Target, an SMI1/KNR4 family protein from Alcanivorax (possibly one domain of it): MDDLIDLLRERHQGALVALELPDEDRLVEIEEQLLISLPGEYKEFLLTTGDIICGSLEPATVTDDYAHNFLPELAAQAWSQGMPRSLIPVCQAEEGVYAIGQDGQIVFWVPGEGVNEDEDWSSIWQWAREVWLES
Starting binder, a 121-residue nanobody: EVQLVESGGGLVQAGGSLRLSCAASGRTHLIRRMGWFRQAPGKERTFVARISINKGNTYYADSVKGRFTISRDNAKNTVYLQMNSLKPEDTAIYYCAAALPGRPLTTYDYWGQGTQVTVSS

Predicted starting complex, target first:
Amino acid sequence: MDDLIDLLRERHQGALVALELPDEDRLVEIEEQLLISLPGEYKEFLLTTGDIICGSLEPATVTDDYAHNFLPELAAQAWSQGMPRSLIPVCQAEEGVYAIGQDGQIVFWVPGEGVNEDEDWSSIWQWAREVWLES
Amino acid sequence: EVQLVESGGGLVQAGGSLRLSCAASGRTHLIRRMGWFRQAPGKERTFVARISINKGNTYYADSVKGRFTISRDNAKNTVYLQMNSLKPEDTAIYYCAAALPGRPLTTYDYWGQGTQVTVSS
């Protein structure tokens, strides 16, 4: 985790649109919109990396209500397509959604197929190291 | 970028066995799933077997269940297809395939050149 944030910031692409870090009050507002609590590791991830642009994947943002990757909008879309309400999007991908469960595990969910049983990550930090940083 | 190279094909009598290998090189740490497909002359390429890299789950086409076994050696970045009780209808070019994270189970990003397996009666 510690060296991961350093690596993400080192690879941070100069912002075409500057992103800001949320504060804890903002996360409460987001939870109210979602009607589900964010797992603690997801809150930490958002609080420490939410302003980073790295690679081709764009994790959900909570600080720009009009962004294409705004978390409540991504969640509404995924849930309307049949993703279980216990899963919260972390990152939209071309063919599915990386999502976090209540236990902090990351899965990949595909509309029409469901959760991809061949892959998971034990934490959002493992996902960020193995997928986001490499994107 | 990932490169896949198959080996171990050849000519074998019906009832015999062959072991195919697929060596992965390049950014192999990104691979989450590998599989084997086969294509007989004039036919579409069809699924044979797949293995999840991190979890070790395996799946087989019905036509090969009980005869073929897919396995992986993580240290060598290689997957194997042990083919037993071979039949003439197993004659095909066998292709190895690999998928990056975040793909549907039917989608593969990288393919090998293939290796010929011929089963004579």
């Amino acid at each position: 985790m510690d060296d991961l944030i350093d690596l993400l910031r080192e690879r941070h692409q100069g912002a075409l649109v500057a992103l800001e870090l949320p504060d804890e009050d903002r996360l409460v507002e987001i939870e109210e919109q979602l009607l589900i609590s964010l797992p603690g590791e997801y809150k930490e991830f958002l609080l420490t990396t939410g302003d980073i642009i790295c690679g081709s994947l764009e994790p959900a943002t909570v600080t720009d209500d009009y962004a294409h990757n705004f978390l409540p909008e991504l969640a509404a879309q995924a849930w309307s397509q049949g993703m279980p309400r216990s899963l919260i999007p972390v990152c939209q991908a071309e063919e599915g959604v990386y999502a976090i469960g209540q236990d902090g595990q990351i899965v990949f969910w595909v509309p029409g197929e469901g959760v991809n049983e061949d892959e998971d990550w034990s934490s959002i930090w493992q996902w960020a190291r193995e997928v986001w940083l490499e994107s | 970028e990932v490169q896949l190279v198959e080996s171990g094909g050849g000519l074998v009598q019906a009832g015999g066995s062959l072991r195919l290998s697929c060596a992965a090189s390049g950014r192999t740490h990104l691979i989450r799933r590998m599989g084997w497909f086969r294509q007989a002359p004039g036919k579409e390429r069809t699924f044979v077997a797949r293995i999840s890299i991190n979890k070790g789950n395996t799946y087989y086409a019905d036509s090969v269940k009980g005869r073929f076994t897919i396995s992986r050696d993580n240290a060598k970045n290689t997957v194997y297809l042990q083919m037993n009780s071979l039949k003439p209808e197993d004659t095909a070019i066998y292709y190895c395939a690999a998928a990056l994270p975040g793909r549907p189970l039917t989608t593969y990003d990288y393919w090998g050149q293939g290796t010929q397996v011929t089963v004579s009666s």

Both chains are numbered sequentially as shown, so the nanobody positions don't follow an antibody scheme. All the structures and binding outcomes below came out of a structure prediction model, and nothing was measured at the bench.

The site on the target is strongly acidic. Loops supply Glu94, Glu95, Glu117, Asp118, Glu119 and Asp120, a strand supplies Glu113, and helices supply Glu130 and Glu134. Among these charges sit less polar surfaces: Tyr98, Phe108, Val110, Val115, Trp121 and Val131. The starting nanobody met the site with all three CDRs. In CDR1, Arg32 formed a salt bridge with Glu130 and Leu30 lay against Glu134. In CDR2, Arg50 and Lys55 paired with acidic loop residues, while Ser52 sat against Asp118. In CDR3, Pro101 covered Trp121 and Val131, Pro104 covered Glu95 and Val110, and Leu105 rested on Glu113, Asn116 and Asp118. The backbones of Gly102, Arg103 and Leu105 added hydrogen bonds.

The first variant joined two swaps, Y59F in CDR2 and G102M in CDR3, and the modelled interaction got much weaker than in the starting design, which stayed the working design. Tyr59 had hydrogen-bonded to the target's Glu117, which phenylalanine cannot do for lack of a hydroxyl. The backbone of Gly102 had bonded to Tyr98 and Glu119, and methionine put a bulky side chain at that close contact. Either change could have hurt. The model gave no trustworthy placement for the new residues, so their actual contacts are unknown.

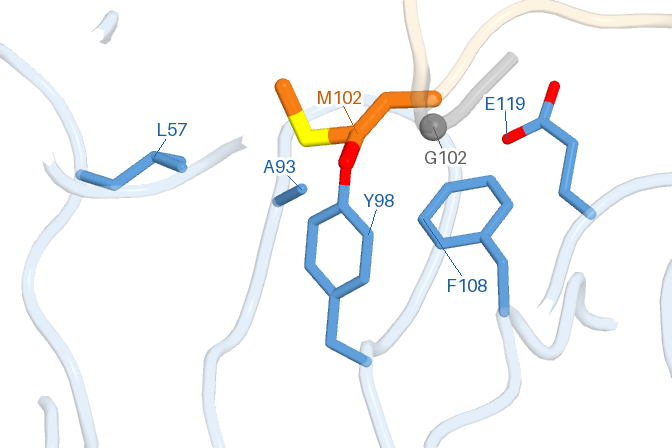
Close-up of G102M near the target's Tyr98, Phe108 and Glu119, with the old side chain in gray, the new one in orange and the target's residues in blue. In every panel, a dashed line is a polar contact in that particular model; some don't hold up in repeat predictions, and the text doesn't count them.

The next variant paired S52E with N57R, both in CDR2, and it was expected to be a weaker binder than the working design, so neither swap was kept. Glu52 still sat against the target's Asp118, but now with a negative charge facing another, a likely source of repulsion. Arg57 kept the side-chain hydrogen bond to the backbone of Glu117. Nearby, the binder's Lys55 lost its bond to that same backbone and its packing on Asp118 and Asp120.

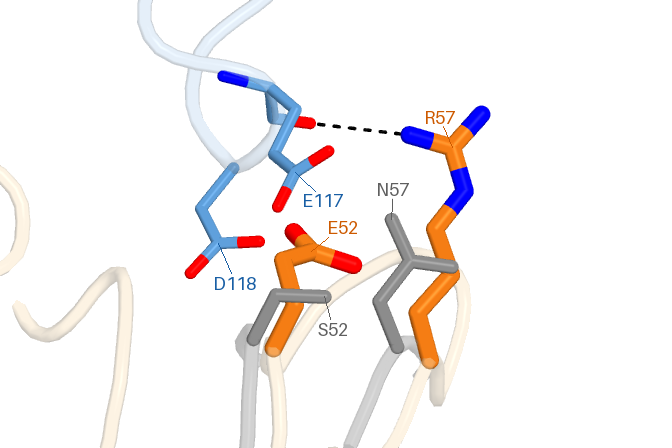
Close-up of S52E and N57R beside the target's Glu117 and Asp118.

P104A and T107R, both in CDR3, came next, and with them the modelled interaction got stronger, so both swaps were carried forward. Pro104 had lain against Glu95 and Val110; Ala104 instead made a backbone hydrogen bond to Glu95. Thr107 had only grazed Glu95, whereas Arg107 formed salt bridges with both Glu94 and Glu95. A positive side chain facing two acids is a plausible reason for the gain, though the two swaps were not tested apart.

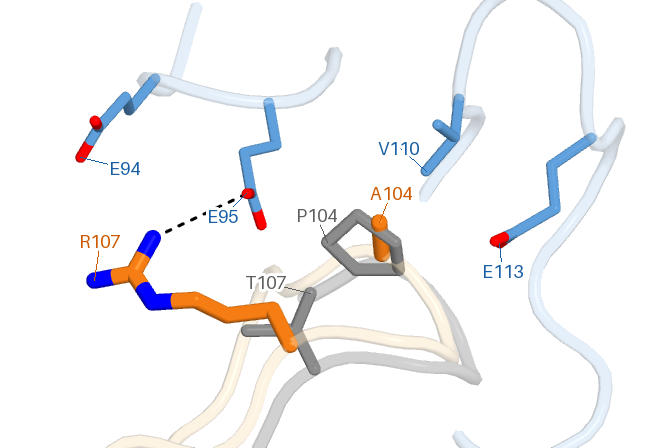
Close-up of P104A and T107R near the target's Glu94, Glu95, Val110 and Glu113.

From that design, a variant with R32N in CDR1 and K55R in CDR2 was expected to be a far weaker binder, and the working design was unchanged. Asn32 still touched Glu119 but lost the salt bridge to Glu130, as an uncharged side chain must. Arg55 kept its salt bridge with Asp120, yet the hydrogen bond from Lys55 to the backbone of Glu117 disappeared. Both positions lost something, so the blame can't be divided.

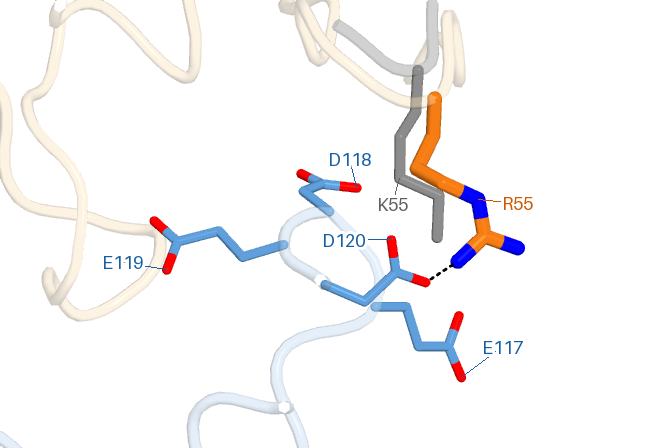
Close-up of K55R around the target's Glu117, Asp118, Glu119 and Asp120.

R32K and R50N were tried together, and the modelled interaction got weaker, leaving the working design in place. Lys32 held on to the salt bridge with Glu130 but no longer rested on Glu119. Asn50, having no charge, gave up the salt bridge that Arg50 had made with Asp118, and found no lasting contact of its own. The binder's Arg33 and Asn57 picked up new bonds to Asp118, which evidently did not make up the difference.

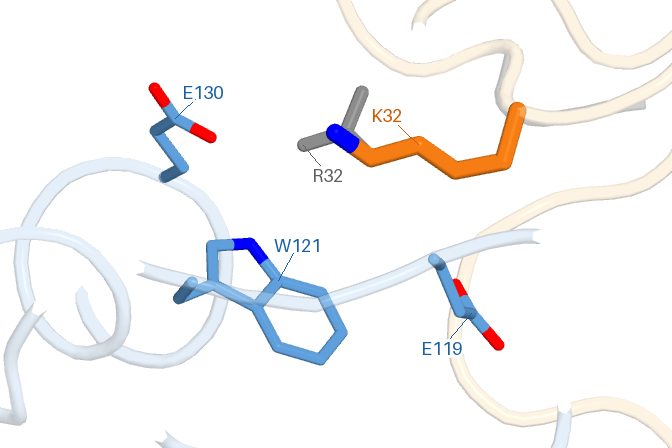
Close-up of R32K near the target's Glu119, Trp121 and Glu130.

Two CDR3 swaps followed, R103K and L105F, and this variant was expected to be a much weaker binder; neither was retained. The contacts account for little of so large a drop. Lys103 kept the backbone hydrogen bond to Asn116, and Phe105 kept its own to Glu113 while losing some packing on that residue. Away from the swaps, the binder's Asn57 lost its bond to the backbone of Glu117.

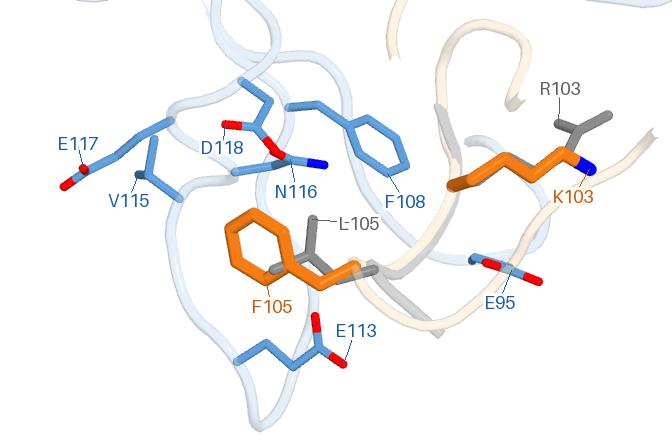
Close-up of R103K and L105F among the target's Phe108, Glu113, Asn116 and Glu117.

With P101L and A104D, again in CDR3, the modelled interaction got far weaker, and the working design stood. Pro101 had been lying against Val131, and the backbone of Ala104 had been bonded to Glu95. An aspartate at 104 would bring a negative charge close to an acidic residue, which probably counted against it. The placement of both new residues was too uncertain to say what they touched, and the part played by Leu101 is unclear.

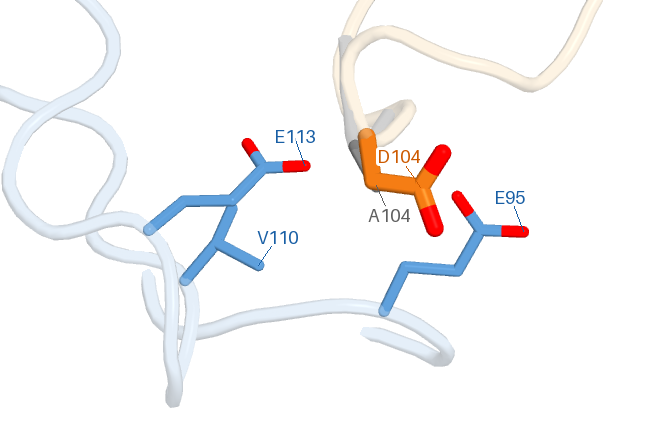
Close-up of A104D near the target's Glu95, Val110 and Glu113.

The variant with S52A in CDR2 and L105Y in CDR3 was expected to be a stronger binder than the working design, and both swaps were adopted. Ala52 rested on Asp118 much as Ser52 had. Tyr105 kept the backbone hydrogen bond to Glu113 and the packing on Glu113 and Asn116, then added contact with Asp118 and a side-chain hydrogen bond to the backbone of Glu117. That polar hydroxyl on an aromatic ring, absent from both leucine and phenylalanine, is the likelier source of the gain.

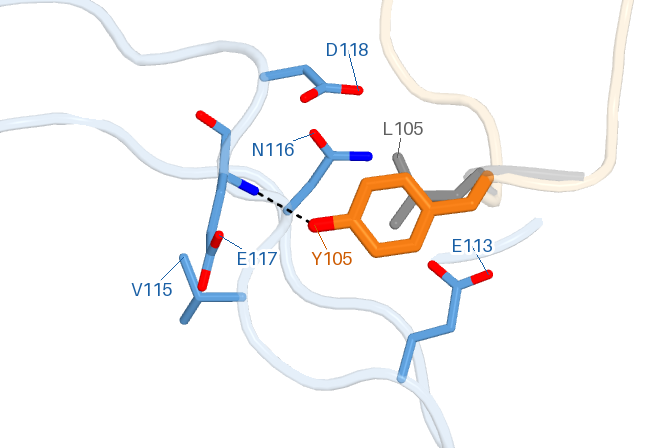
Close-up of L105Y near the target's Glu113, Asn116, Glu117 and Asp118.

A52S, which restored the original serine, was then combined with N54K, and the modelled interaction got weaker; alanine stayed at 52 and asparagine at 54. On paper Lys54 looked useful, with a salt bridge to Glu130 and a hydrogen bond to the backbone of Asp120, where Asn54 had made no steady contact. Other contacts went missing, though: Arg50 to Asp118, Lys55 to Glu119, and the backbone of Arg103 to Asn116. The new lysine may have gained its bonds at the expense of its neighbours.

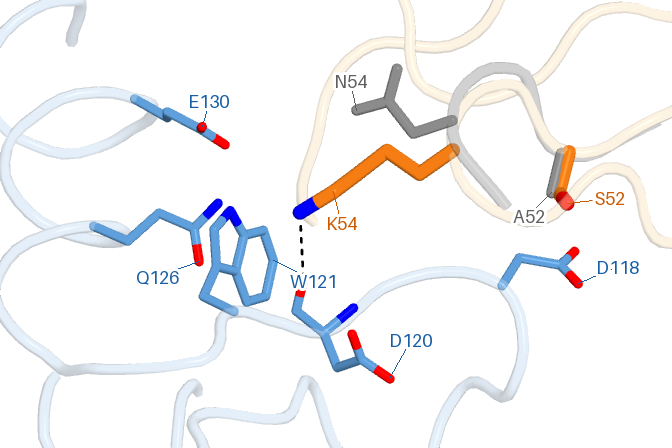
Close-up of A52S and N54K near the target's Asp118, Asp120 and Glu130.

R33S in CDR1 was joined with R50L in CDR2, and the result was expected to be a far weaker binder, so the two arginines remained. Each had formed a salt bridge with Asp118. Ser33 reached nothing steadily, and Leu50 only brushed the aspartate. The binder's Tyr59 moved its hydrogen bond from Glu117 to Asp118, but losing both positive charges next to an acid is a reasonable explanation for the fall.

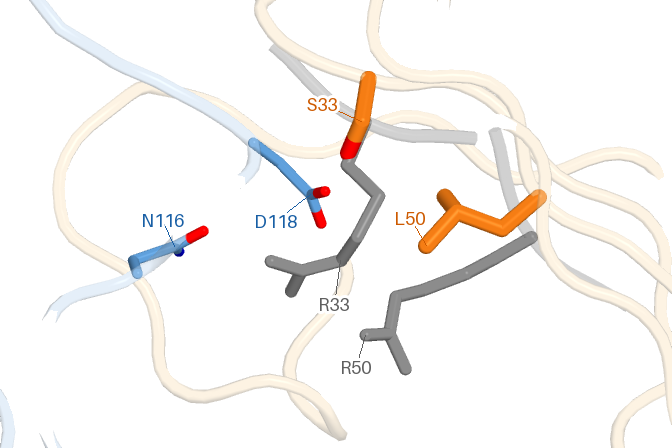
Close-up of R33S and R50L beside the target's Asn116 and Asp118.

H29E in CDR1 and P101E in CDR3 were introduced together, and the modelled interaction got much weaker; the working design did not change. His29 had made only slight contact with Glu134, while Pro101 had covered Val131. Both swaps added negative charge to a binder facing an acidic surface, which would be expected to repel. Neither glutamate was placed with any confidence, so this rests on charge and not on observed contacts.

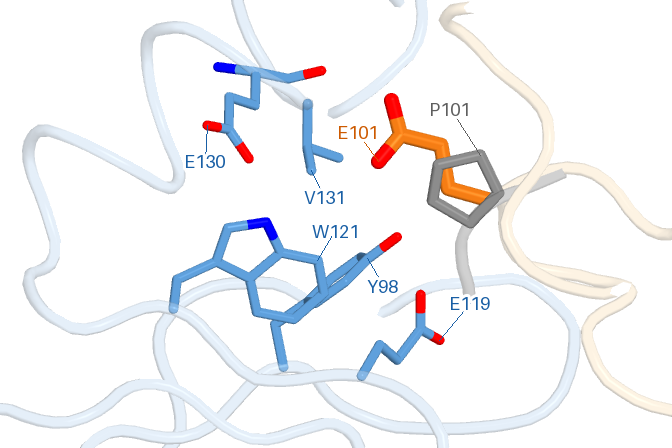
P101E laid onto the earlier design's pose, with the target's Tyr98, Glu119, Trp121, Glu130 and Val131.

R32Y in CDR1 and T106G in CDR3 made up the following variant, which was expected to be a stronger binder, and both swaps joined the working design. Arg32 had paired with Glu130 and rested on Glu119. Tyr32 gave up that salt bridge but hydrogen-bonded to Glu130 and Trp121 and packed on the tryptophan, which Pro101 now touched as well. An aromatic side chain with a hydroxyl suits a neighbouring tryptophan and acid. Gly106 grazed Glu113 just as Thr106 had, so its share is hard to judge.

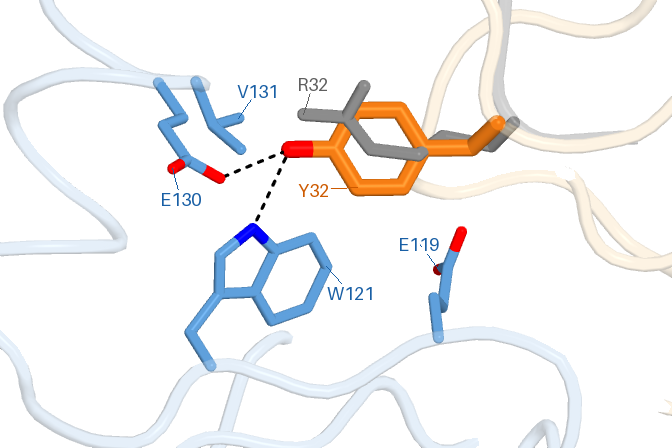
Close-up of R32Y near the target's Glu119, Trp121, Glu130 and Val131.

R103M was tried with G106S, both in CDR3, and the modelled interaction got far weaker, so Arg103 and Gly106 were kept. Met103 preserved the backbone hydrogen bond to Asn116, and Ser106 still only skimmed Glu113. The visible losses were nearby, in the backbone bond from Ala104 to Glu95 and the salt bridge from Arg107 to Glu94. Removing a positive charge from this acidic neighbourhood may have contributed, but the contacts don't settle it.

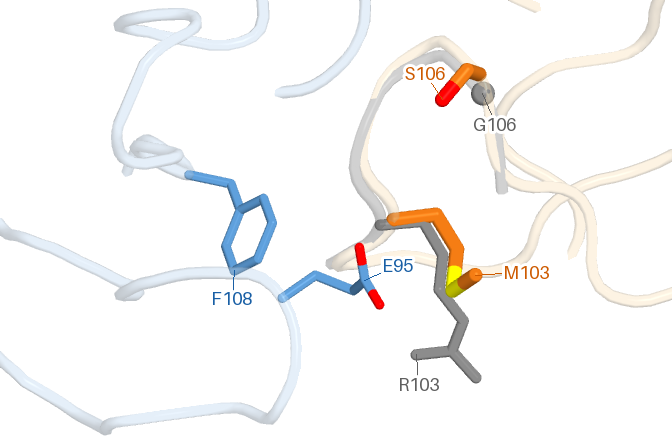
Close-up of R103M and G106S near the target's Glu95 and Phe108.

With Y32F in CDR1 and R50D in CDR2, the variant was expected to be a much weaker binder than the working design, which was left alone. Phe32 still packed on Trp121 but, without a hydroxyl, lost the hydrogen bonds to Trp121 and Glu130. Asp50 replaced a salt bridge to Asp118 with a like charge and made no steady contact. The charge reversal is probably the harsher change, although the pairing prevents a firm verdict.

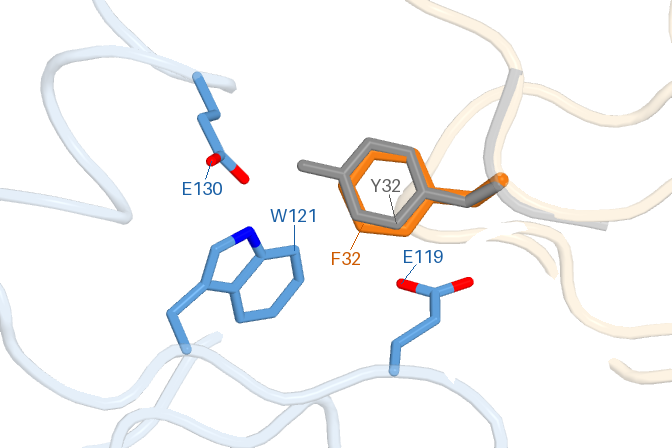
Close-up of Y32F near the target's Glu119, Trp121 and Glu130.

P101D and G106N, two more CDR3 swaps, were combined next, and the modelled interaction got far weaker; neither was kept. Pro101 had lain across Trp121 and Val131, a largely nonpolar surface that offers little to a charged aspartate. Gly106 had made only marginal contact with Glu113. Since neither new residue was placed reliably, the role of Asn106 remains open.

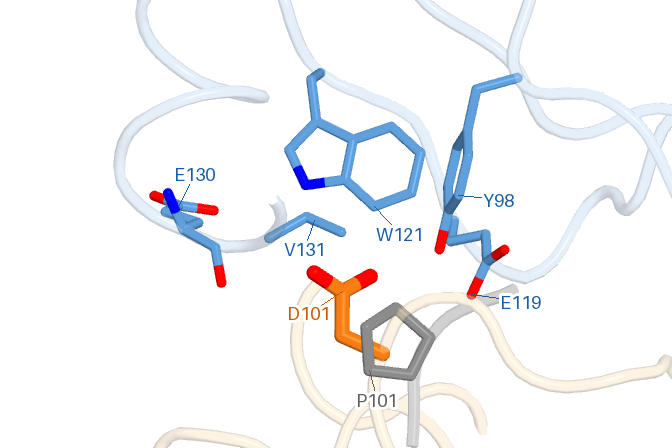
P101D laid onto the earlier design's pose, with the target's Tyr98, Glu119, Trp121, Glu130 and Val131.

Y32S and R103L were brought in together, and the variant was expected to be a far weaker binder, so the working design carried on. Tyr32 had packed on Trp121 and hydrogen-bonded to it and to Glu130; serine is too small to cover the same surface. Leu103 removed a positive charge, as Met103 had. The model was unsure where either residue sat.

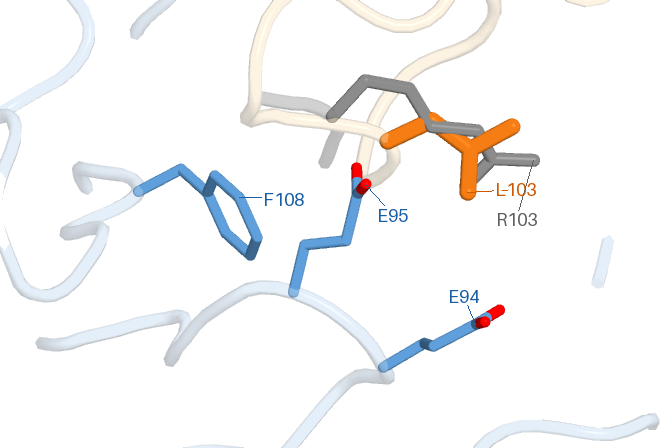
R103L laid onto the earlier design's pose, with the target's Glu94, Glu95 and Phe108.

Another CDR3 pair, P101F and Y105G, left the modelled interaction much weaker, and both original residues stayed. Glycine has no side chain, so it could not reproduce Tyr105's packing on Glu113 and Asn116 or its hydrogen bond to the backbone of Glu117. Phe101 was nonpolar like proline but larger and of a different shape. Its position was uncertain, so its own effect can't be read.

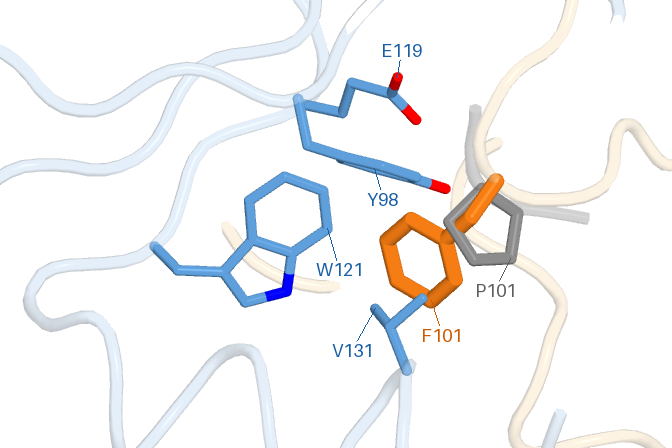
Close-up of P101F near the target's Tyr98, Glu119, Trp121 and Val131.

L30T and Y32A, both in CDR1, were tested on the same working design, and the variant was expected to be a much weaker binder; neither swap was taken up. Thr30 made only faint contact with Glu134, where Leu30 had lain firmly against it. Ala32 touched Glu119 but lost the packing on Trp121 and both hydrogen bonds, and Pro101 also came away from the tryptophan. Loss of the aromatic ring fits that pattern, though L30T may have added to it.

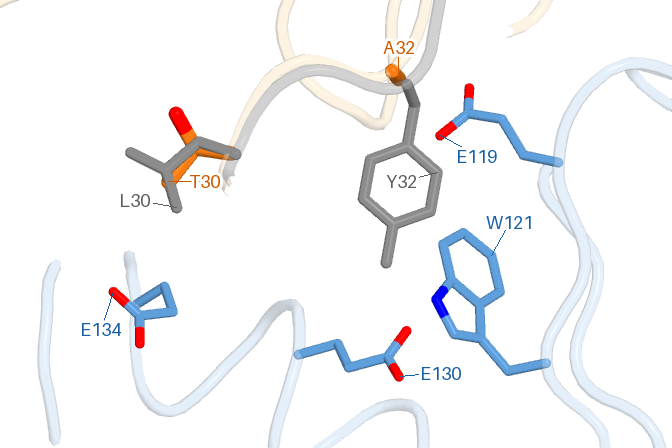
Close-up of L30T and Y32A near the target's Glu119, Trp121, Glu130 and Glu134.

The best design overall was therefore the one carrying R32Y, S52A, P104A, L105Y, T106G and T107R, and it was expected to be a far stronger binder than the starting nanobody.

Final design: EVQLVESGGGLVQAGGSLRLSCAASGRTHLIYRMGWFRQAPGKERTFVARIAINKGNTYYADSVKGRFTISRDNAKNTVYLQMNSLKPEDTAIYYCAAALPGRAYGRYDYWGQGTQVTVSS

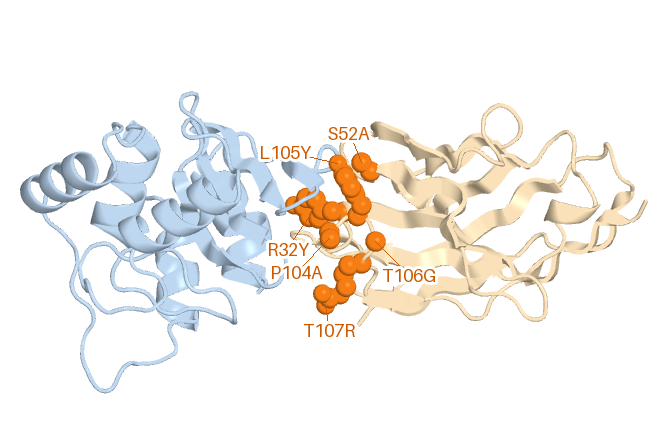
The whole final complex, with the target in pale blue, the binder in pale orange and the side chains that differ from the start shown as orange spheres.

For this target, the predictions favored a binder that answers acid with positive charge and keeps a few well-shaped contacts on the less polar patches. Every variant changed two positions at once, so these lessons are leanings and not proofs. Arg50 facing Asp118 looked worth keeping: asparagine, leucine and aspartate there all came with weaker predicted binding. Lys55, which reached Glu117 and Asp120, was not improved by arginine in the one variant that tried it. Arg107, opposite Glu94 and Glu95, arrived with a gain. Extra positive charge was no guarantee, however, as Lys54 showed.

At position 32 the predictions favored tyrosine, which offers both a ring for Trp121 and a hydroxyl for hydrogen bonding; every other residue tried there appeared in a weaker variant. Tyrosine also did best at 105, ahead of leucine, phenylalanine and glycine. Position 101 seemed to want its proline against Trp121 and Val131, since leucine, phenylalanine, aspartate and glutamate all accompanied large losses. Arg103 was best left alone too, although its contacts never explained why. At 52, small alanine was favored over serine, and glutamate fared poorly. Gly102, whose backbone bonds to Tyr98 and Glu119, probably has little room for a larger side chain.

What to avoid, on these predictions, is above all new negative charge facing the acidic loops: each variant that added an aspartate or glutamate was predicted to bind less well.